# Shaping a minibinder against a T9SS sorting domain

The target is a T9SS type A sorting domain-containing protein from Bacteroidota, and the sequence used here may be just one domain of it.

Target sequence: MPDTEDALNAFLGNGLFLVNLPKYFFDEELQFNLVNVAGERIWQNESVGQPSMIFEMGQIPTGFYILTVSSGKLKRSTLVLSNQGY

The binding site combines strand residues (Asn33, Val35, Phe64, Ile66, Thr68, Lys75, Arg76, Ser77 and Leu79) with loop residues (Val37, Ala38, Gly39 and Arg41). Every structure described here, and every conclusion about binding, comes from computation rather than measurement.

The starting design is an 82-residue minibinder: MSEEEFVAKVGIFLIRKKAERLDEAESEKEWEAVVSSSSPRLVRMVNYFGSPERALEIGKEIMREDFGFSEEEVEEVLEEIA

A model of the two together, with the target as the first chain:
């Protein structure tokens, strides 16, 4: 696995969505897509990448999600857990 | 490790394998196809986490049918998780 500091990771909790980006996404125009296990897109955002990003998000059911971050043809995806008592 | 914890870790492994497939998508249409390709089985597996034996069988099916694992590769994954 790559160095943890240069990897995509994200956390959902307390109404916040925290995303840590690898360096190749810094200063890039990015699309964020969060999907549940049923394949439904439950959240989408477009922002310029920064090392650590925080998004306000309402209550998200406890469970497993996949975040995909895209810049042109480059895509990276990661598992996201909602921390609502799990 | 409890059976429920074991099955949850199998689920996490599968979701991570799906994430790897999503990274390989070269278009939005391909990405959407990958997003939905194993979703019915994943939904069923999650719904059966209270019945670990059934959830595990679904997980093995996903490995073989959706990700092309051999039976030997399935066993290796399960041994590493256990």
């Amino acid at each position: 696995m790559p160095d943890t500091e240069d990897a995509l990771n994200a956390f959902l909790g307390n109404g916040l969505f925290l995303v840590n980006l690898p360096k190749y996404f810094f200063d890039e125009e990015l699309q964020f897509n969060l999907v549940n296990v049923a394949g439904e897109r439950i959240w989408q955002n477009e922002s310029v990448g920064q090392p650590s990003m925080i998004f306000e998000m309402g209550q998200i059911p406890t469970g497993f999600y996949i975040l995909t971050v895209s810049s042109g043809k480059l895509k990276r995806s990661t598992l996201v857990l909602s921390n609502q008592g799990y | 490790m409890s059976e429920e914890e074991f099955v949850a870790k199998v689920g996490i492994f599968l979701i991570r394998k799906k994430a790897e497939r999503l990274d390989e998508a070269e278009s939005e249409k391909e990405w959407e196809a990958v997003v939905s390709s194993s979703s019915p089985r994943l939904v069923r597996m999650v719904n059966y986490f209270g019945s670990p034996e059934r959830a595990l069988e679904i997980g093995k099916e996903i490995m073989r049918e959706d990700f092309g694992f051999s039976e030997e590769e399935v066993e290796e994954v399960l041994e590493e998780i256990a």

Its first helix runs across the target's Phe64, Leu79, Ile66 and Ser77, with binder Ile12 and Ile15 against the hydrophobic end of that stretch. Its second helix reaches from the strands to the loop residues. Each mutant is made from the current lead, initially this design, and compared with it.

## The second helix and the loop before it

What happens when binder glutamate 32 is changed to glutamine? The mutation is predicted to weaken binding. Glu32 forms a salt bridge with the target's Arg41, whereas the mutant cannot be placed reliably on the target. Glutamine has nearly the same shape but no charge, which suggests that the charge matters.

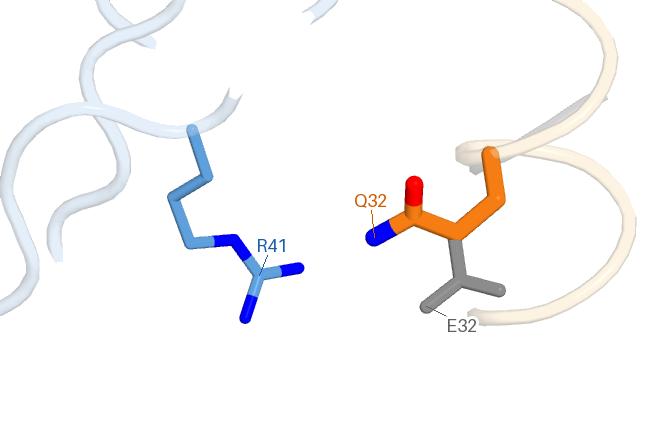
Glutamate 32 to glutamine near target Arg41, with the old side chain in gray, the new one in orange and target residues in blue. Here and below, any dashes link polar atoms that lie close in one sampled model; the text follows the consensus of the predictions, so the two can differ.

How does alanine 25 to glutamate fare in the binder's loop? Predicted affinity is lower. Ala25 only grazes the target's Lys75, and although an acid might seem a natural partner for lysine, no dependable binding arrangement emerges. So faint an original contact does not explain the loss.

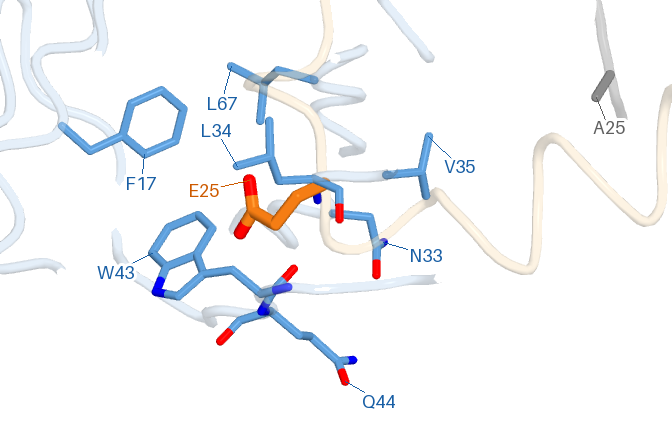
Alanine 25 to glutamate, laid onto the earlier design's pose, with target residues including Asn33, Val35, Trp43 and Gln44.

What does binder glutamate 32 to aspartate do? The modelled interface deteriorates. Aspartate keeps the negative charge but is one carbon shorter, and the complex with its bridge to target Arg41 gives way to an uncertain one. Together with the glutamine mutant, this suggests that the position needs both charge and reach.

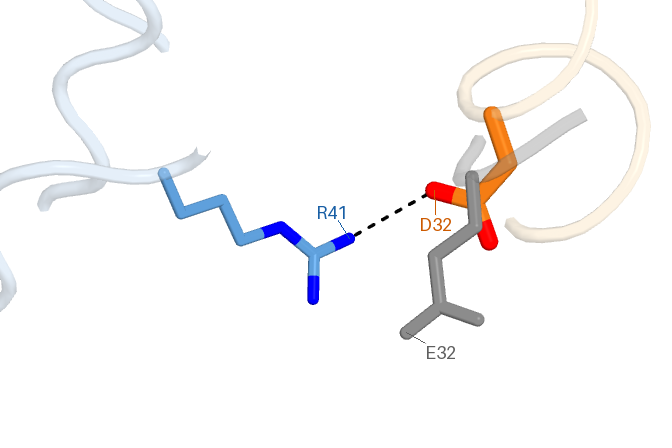
Glutamate 32 to aspartate, shown with target Arg41.

Can the binder take tryptophan 31 to glutamate? This is predicted to weaken binding. Trp31 lies against the target's Asn33, Val35, Thr68 and Lys75 and hydrogen-bonds to Thr68, while the mutant finds no trustworthy fit. Glutamate probably cannot replace a broad ring that both covers a surface and donates a hydrogen bond.

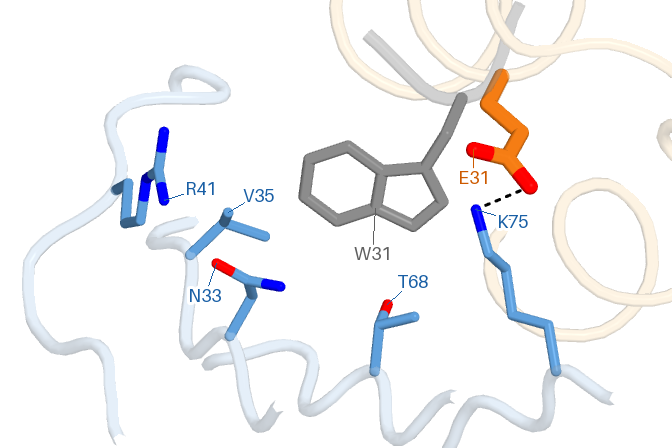
Tryptophan 31 to glutamate among target Asn33, Val35, Arg41, Thr68 and Lys75.

What follows from binder valine 35 to leucine? Predicted affinity falls. The valine rests against the target's Gly39, and with leucine the binder's placement becomes unclear. Glycine has no side chain and lets a partner come close to the backbone, so a longer residue may be hard to accommodate.

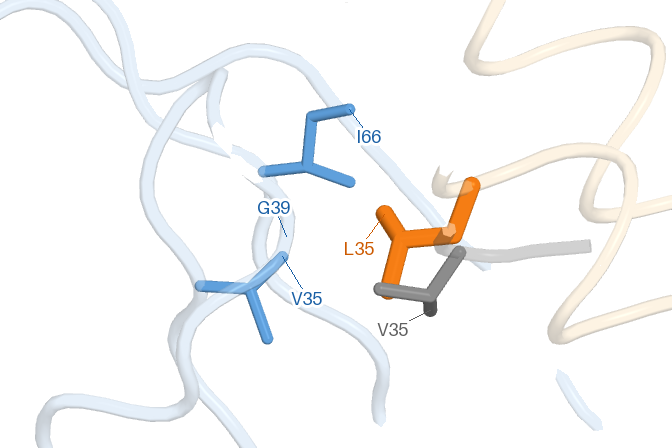
Binder valine 35 to leucine, with target Val35, Gly39 and Ile66.

## Where the two helices meet the target

How does the first helix respond to leucine 22 to phenylalanine? The modelled interface gets worse. Binder Leu22 touches the target's Ile66 and Ser77, but the mutant yields no convincing complex. Both side chains are hydrophobic, so the likely difficulty is the size and flat shape of the ring.

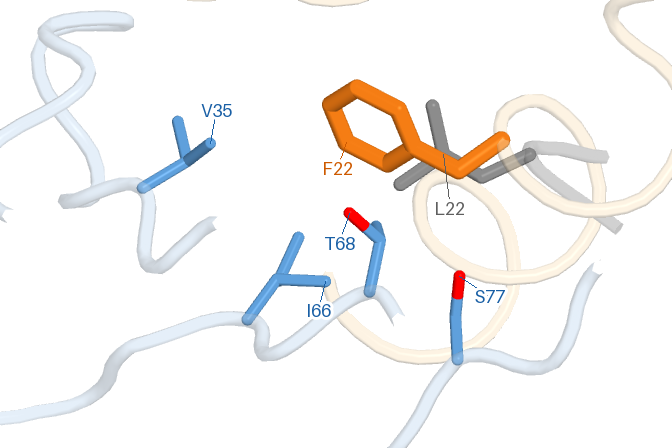
Leucine 22 to phenylalanine beside target Val35, Ile66, Thr68 and Ser77.

And binder valine 35 to serine, on the second helix? Binding is predicted to weaken. Where valine meets target Gly39, the small, polar serine leaves the docking unresolved. Since leucine also lowers predicted affinity, this position seems to want a nonpolar group of about valine's size.

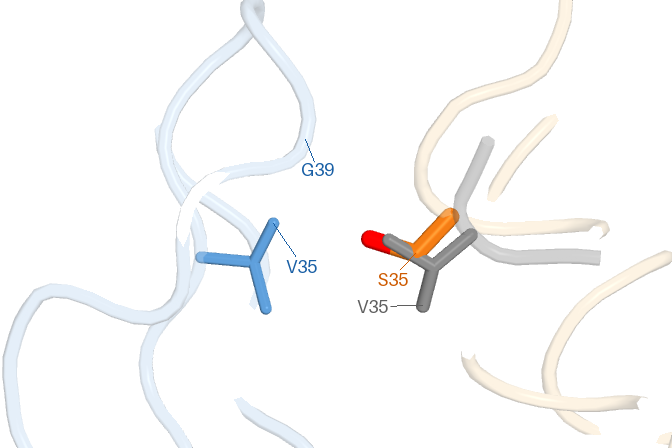
Binder valine 35 to serine, with target Val35 and Gly39.

What comes of alanine 19 to isoleucine in the first helix? Predicted affinity is lower. Binder Ala19 sits against the target's Ser77, and the isoleucine mutant has no well-defined place on the target. A methyl group may be all that fits where the helix passes this strand.

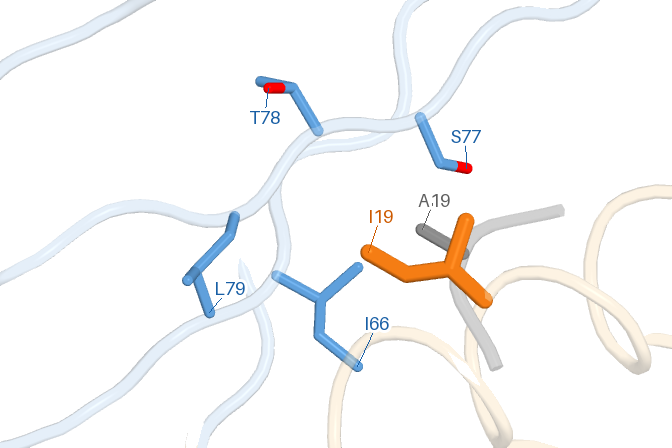
Alanine 19 to isoleucine near target Ile66, Ser77, Thr78 and Leu79.

What is the effect of valine 43 to glutamate, further along the second helix? It is predicted to strengthen binding greatly, and this mutant becomes the current lead. Binder Glu43 touches the same target residues as the valine, Val37 and Ala38. Elsewhere, binder Ile15 picks up target Val37, while binder Leu22 loses target Ser77.

These small shifts do not explain so large a gain, and no new salt bridge appears. One possibility is that glutamate, which generally suits helices better than valine, steadies this segment while its carbon stem keeps the contact.

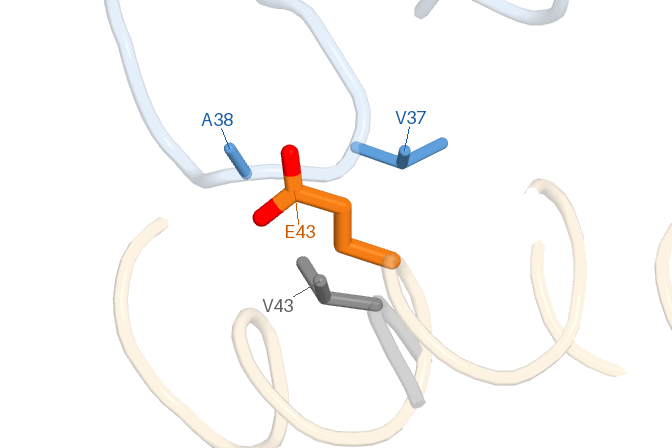
Valine 43 to glutamate beside target Val37 and Ala38.

## The edges of the interface

With Glu43 in place, what does binder glycine 11 to leucine do? The modelled interface improves, and the mutation joins Glu43 in the current lead. Gly11 has no lasting contact with the target, whereas Leu11 lies against its Phe64. Binder Ala25 also settles against target Lys75, although binder Ile15 and Glu43 both lose target Val37.

Leucine probably helps by covering more of the aromatic ring, and replacing a flexible glycine may also firm up the helix.

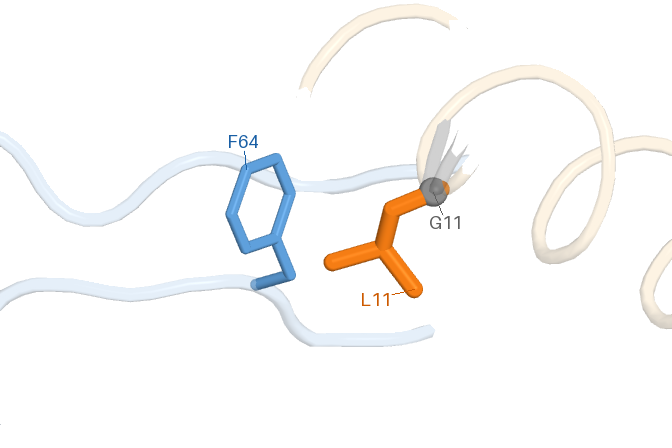
Glycine 11 to leucine next to target Phe64.

Does serine 27 to glycine in the binder's loop make a difference? Predicted affinity is essentially unchanged, so the current lead keeps its serine. Either residue only brushes the target's Lys75, and the mutant loses the contact between binder Ala25 and that lysine. The serine side chain appears to contribute little.

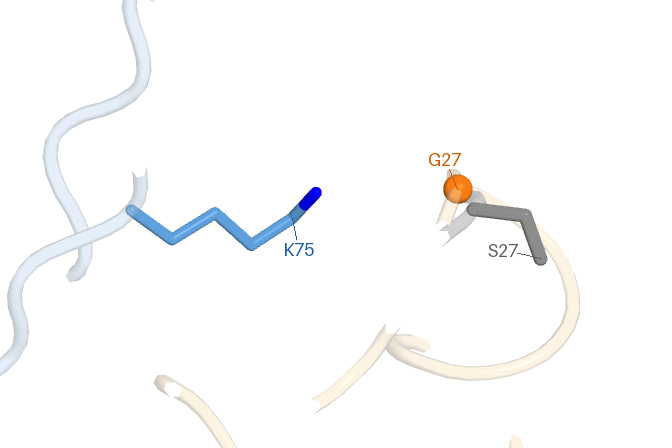
Serine 27 to glycine near target Lys75.

What about binder serine 38 to threonine? The mutation is predicted to weaken binding. Neither side chain makes a persistent contact with the target, so the contacts offer no explanation. Threonine's branch near the backbone might disturb the second helix, but that is conjecture.

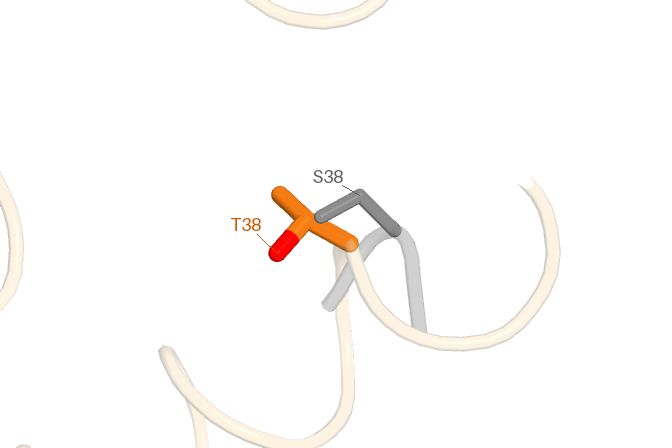
Serine 38 to threonine, with no target residue close enough to be drawn.

## The strand at Ser77 and the loop residues

How does binder aspartate 23 to arginine turn out? The modelled interface deteriorates sharply. Asp23 lies along the target's Arg76 and Ser77 and hydrogen-bonds to Ser77, including its backbone. With arginine, no credible complex is predicted. The mutation removes a compact hydrogen-bond acceptor and brings a long, positive side chain near target Lys75 and Arg76, and either change could be costly.

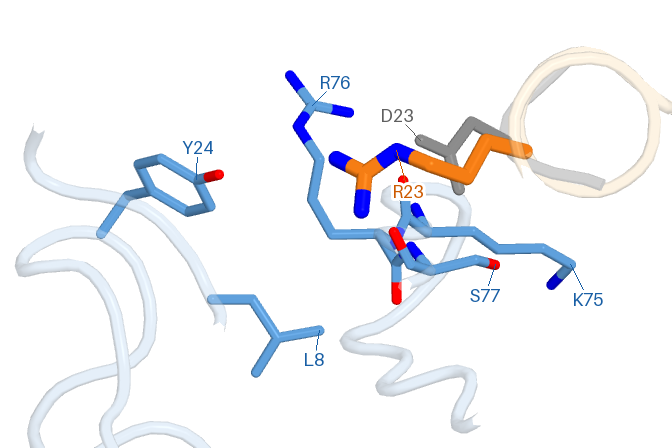
Aspartate 23 to arginine, laid onto the earlier design's pose, with target residues including Lys75, Arg76 and Ser77.

What does binder valine 35 to leucine do now that the current lead carries Leu11 and Glu43? Predicted affinity is much lower. This time the mutant can be placed: the leucine touches the target's Val35 but gives up Gly39, and binder Ala25 loses target Lys75. The longer side chain may nudge the helix out of position. Valine is preferred in both backgrounds.

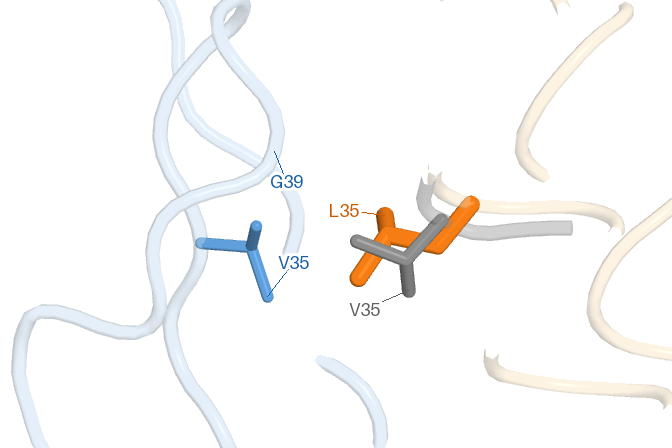
Binder valine 35 to leucine, shown with target Val35 and Gly39.

What happens with binder glutamate 43 to threonine? Binding is predicted to weaken. Glu43 rests on the target's Ala38, while threonine only skims Val37 and Ala38. Threonine is short and branched like the original valine, so both results fit a preference for a longer, helix-friendly side chain, though they do not separate shape from charge.

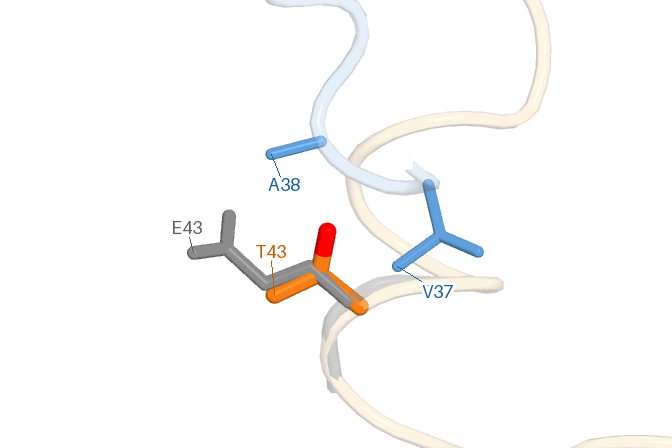
Glutamate 43 to threonine beside target Val37 and Ala38.

## The first helix over Phe64 and Ile66

What is the result of binder alanine 8 to arginine? Predicted affinity is higher, and Arg8 is carried forward with Leu11 and Glu43 in the current lead. Ala8 makes no consistent contact, but arginine reaches the target's Phe64. Its long stem can lie against an aromatic ring and its positive tip can interact favorably with the ring's face, either of which might account for the gain.

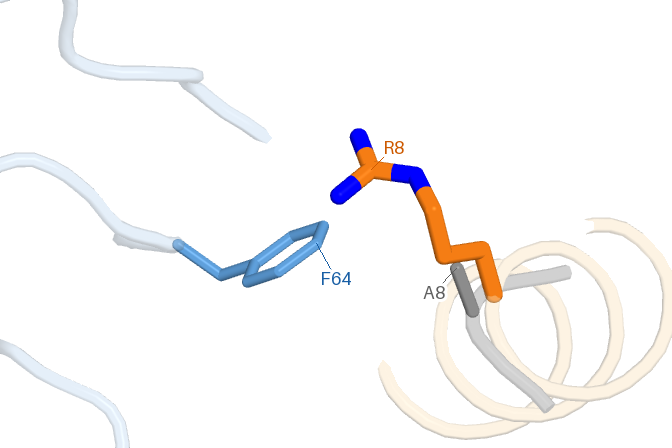
Alanine 8 to arginine next to target Phe64.

How does binder lysine 18 to arginine fare? It is predicted to weaken binding severely. Lys18 lies against the target's Ile66, presumably through its carbon chain, and the mutant has no reliable docking position. The charge is preserved, so the broader tip of arginine may be what fits poorly.

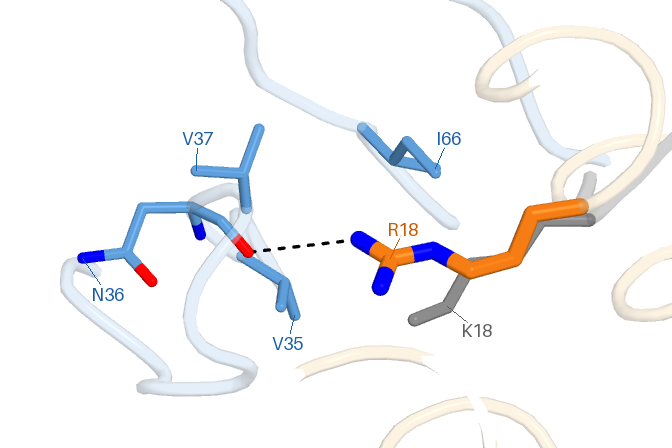
Lysine 18 to arginine, with target Val35, Asn36, Val37 and Ile66.

And what of binder lysine 18 to isoleucine? Here too the modelled interface deteriorates greatly. Target Ile66 might seem to invite a hydrophobic partner, yet exchanging the lysine that touches it leaves the complex uncertain. Neither charge alone nor nonpolar character alone appears sufficient, which points to lysine's combination of a slender chain and a small charged end.

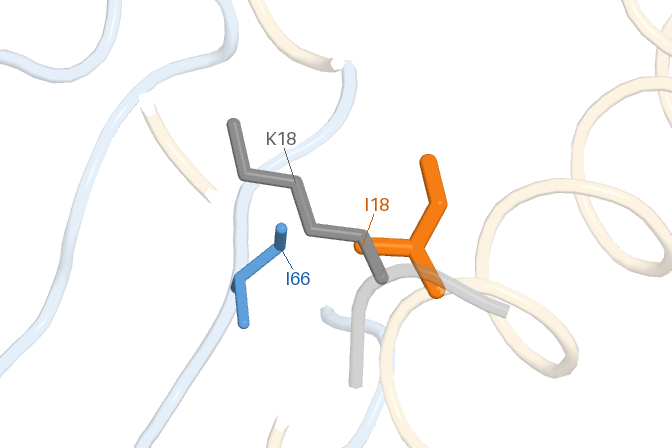
Lysine 18 to isoleucine beside target Ile66.

## What this target wants from a binder

The best design overall carries alanine 8 to arginine, glycine 11 to leucine and valine 43 to glutamate. It is predicted to bind far more strongly than the starting design, and its interface is modelled with confidence.

Its sequence is: MSEEEFVRKVLIFLIRKKAERLDEAESEKEWEAVVSSSSPRLERMVNYFGSPERALEIGKEIMREDFGFSEEEVEEVLEEIA

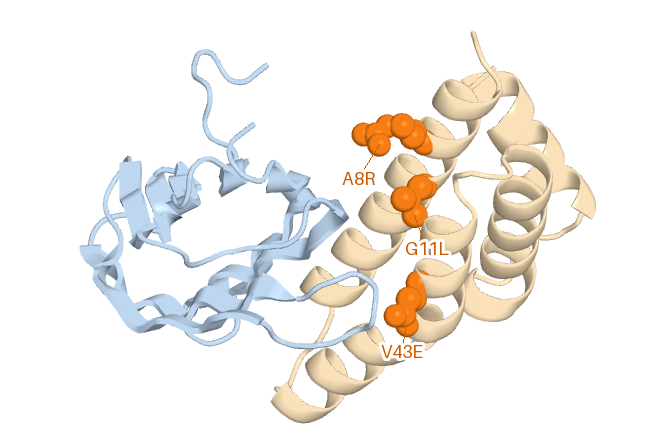
The whole final complex, with the target in pale blue, the binder in pale orange and the side chains that differ from the start as orange spheres.

Along the first helix, the predictions favor generous coverage of the target's Phe64, Ile66 and Leu79. Binder Arg8 and Leu11 extend the coverage of Phe64 provided by Ile12 and Ile15, which are themselves untested by mutation. The fit then appears more exacting: slender Lys18 and aliphatic Leu22 against target Ile66, and small Ala19 and hydrogen-bonding Asp23 at target Ser77.

Along the second helix, they favor the broad ring of binder Trp31 by target Thr68, full-length, charged Glu32 for target Arg41, and compact Val35 against target Val35 and Gly39. Binder Ser39, also untested, hydrogen-bonds to the backbone of target Gly39. At position 43, beside target Ala38, glutamate is preferred to valine or threonine.

The predictions argue against extra bulk at binder positions 19, 22 and 35, serine at 35, arginine at 18 or 23, isoleucine at 18, glutamate at 25 or 31, threonine at 38, and shortening or neutralizing Glu32. Even conservative substitutions at established contacts can lower predicted affinity, while the room for added contact lies around the target's Phe64.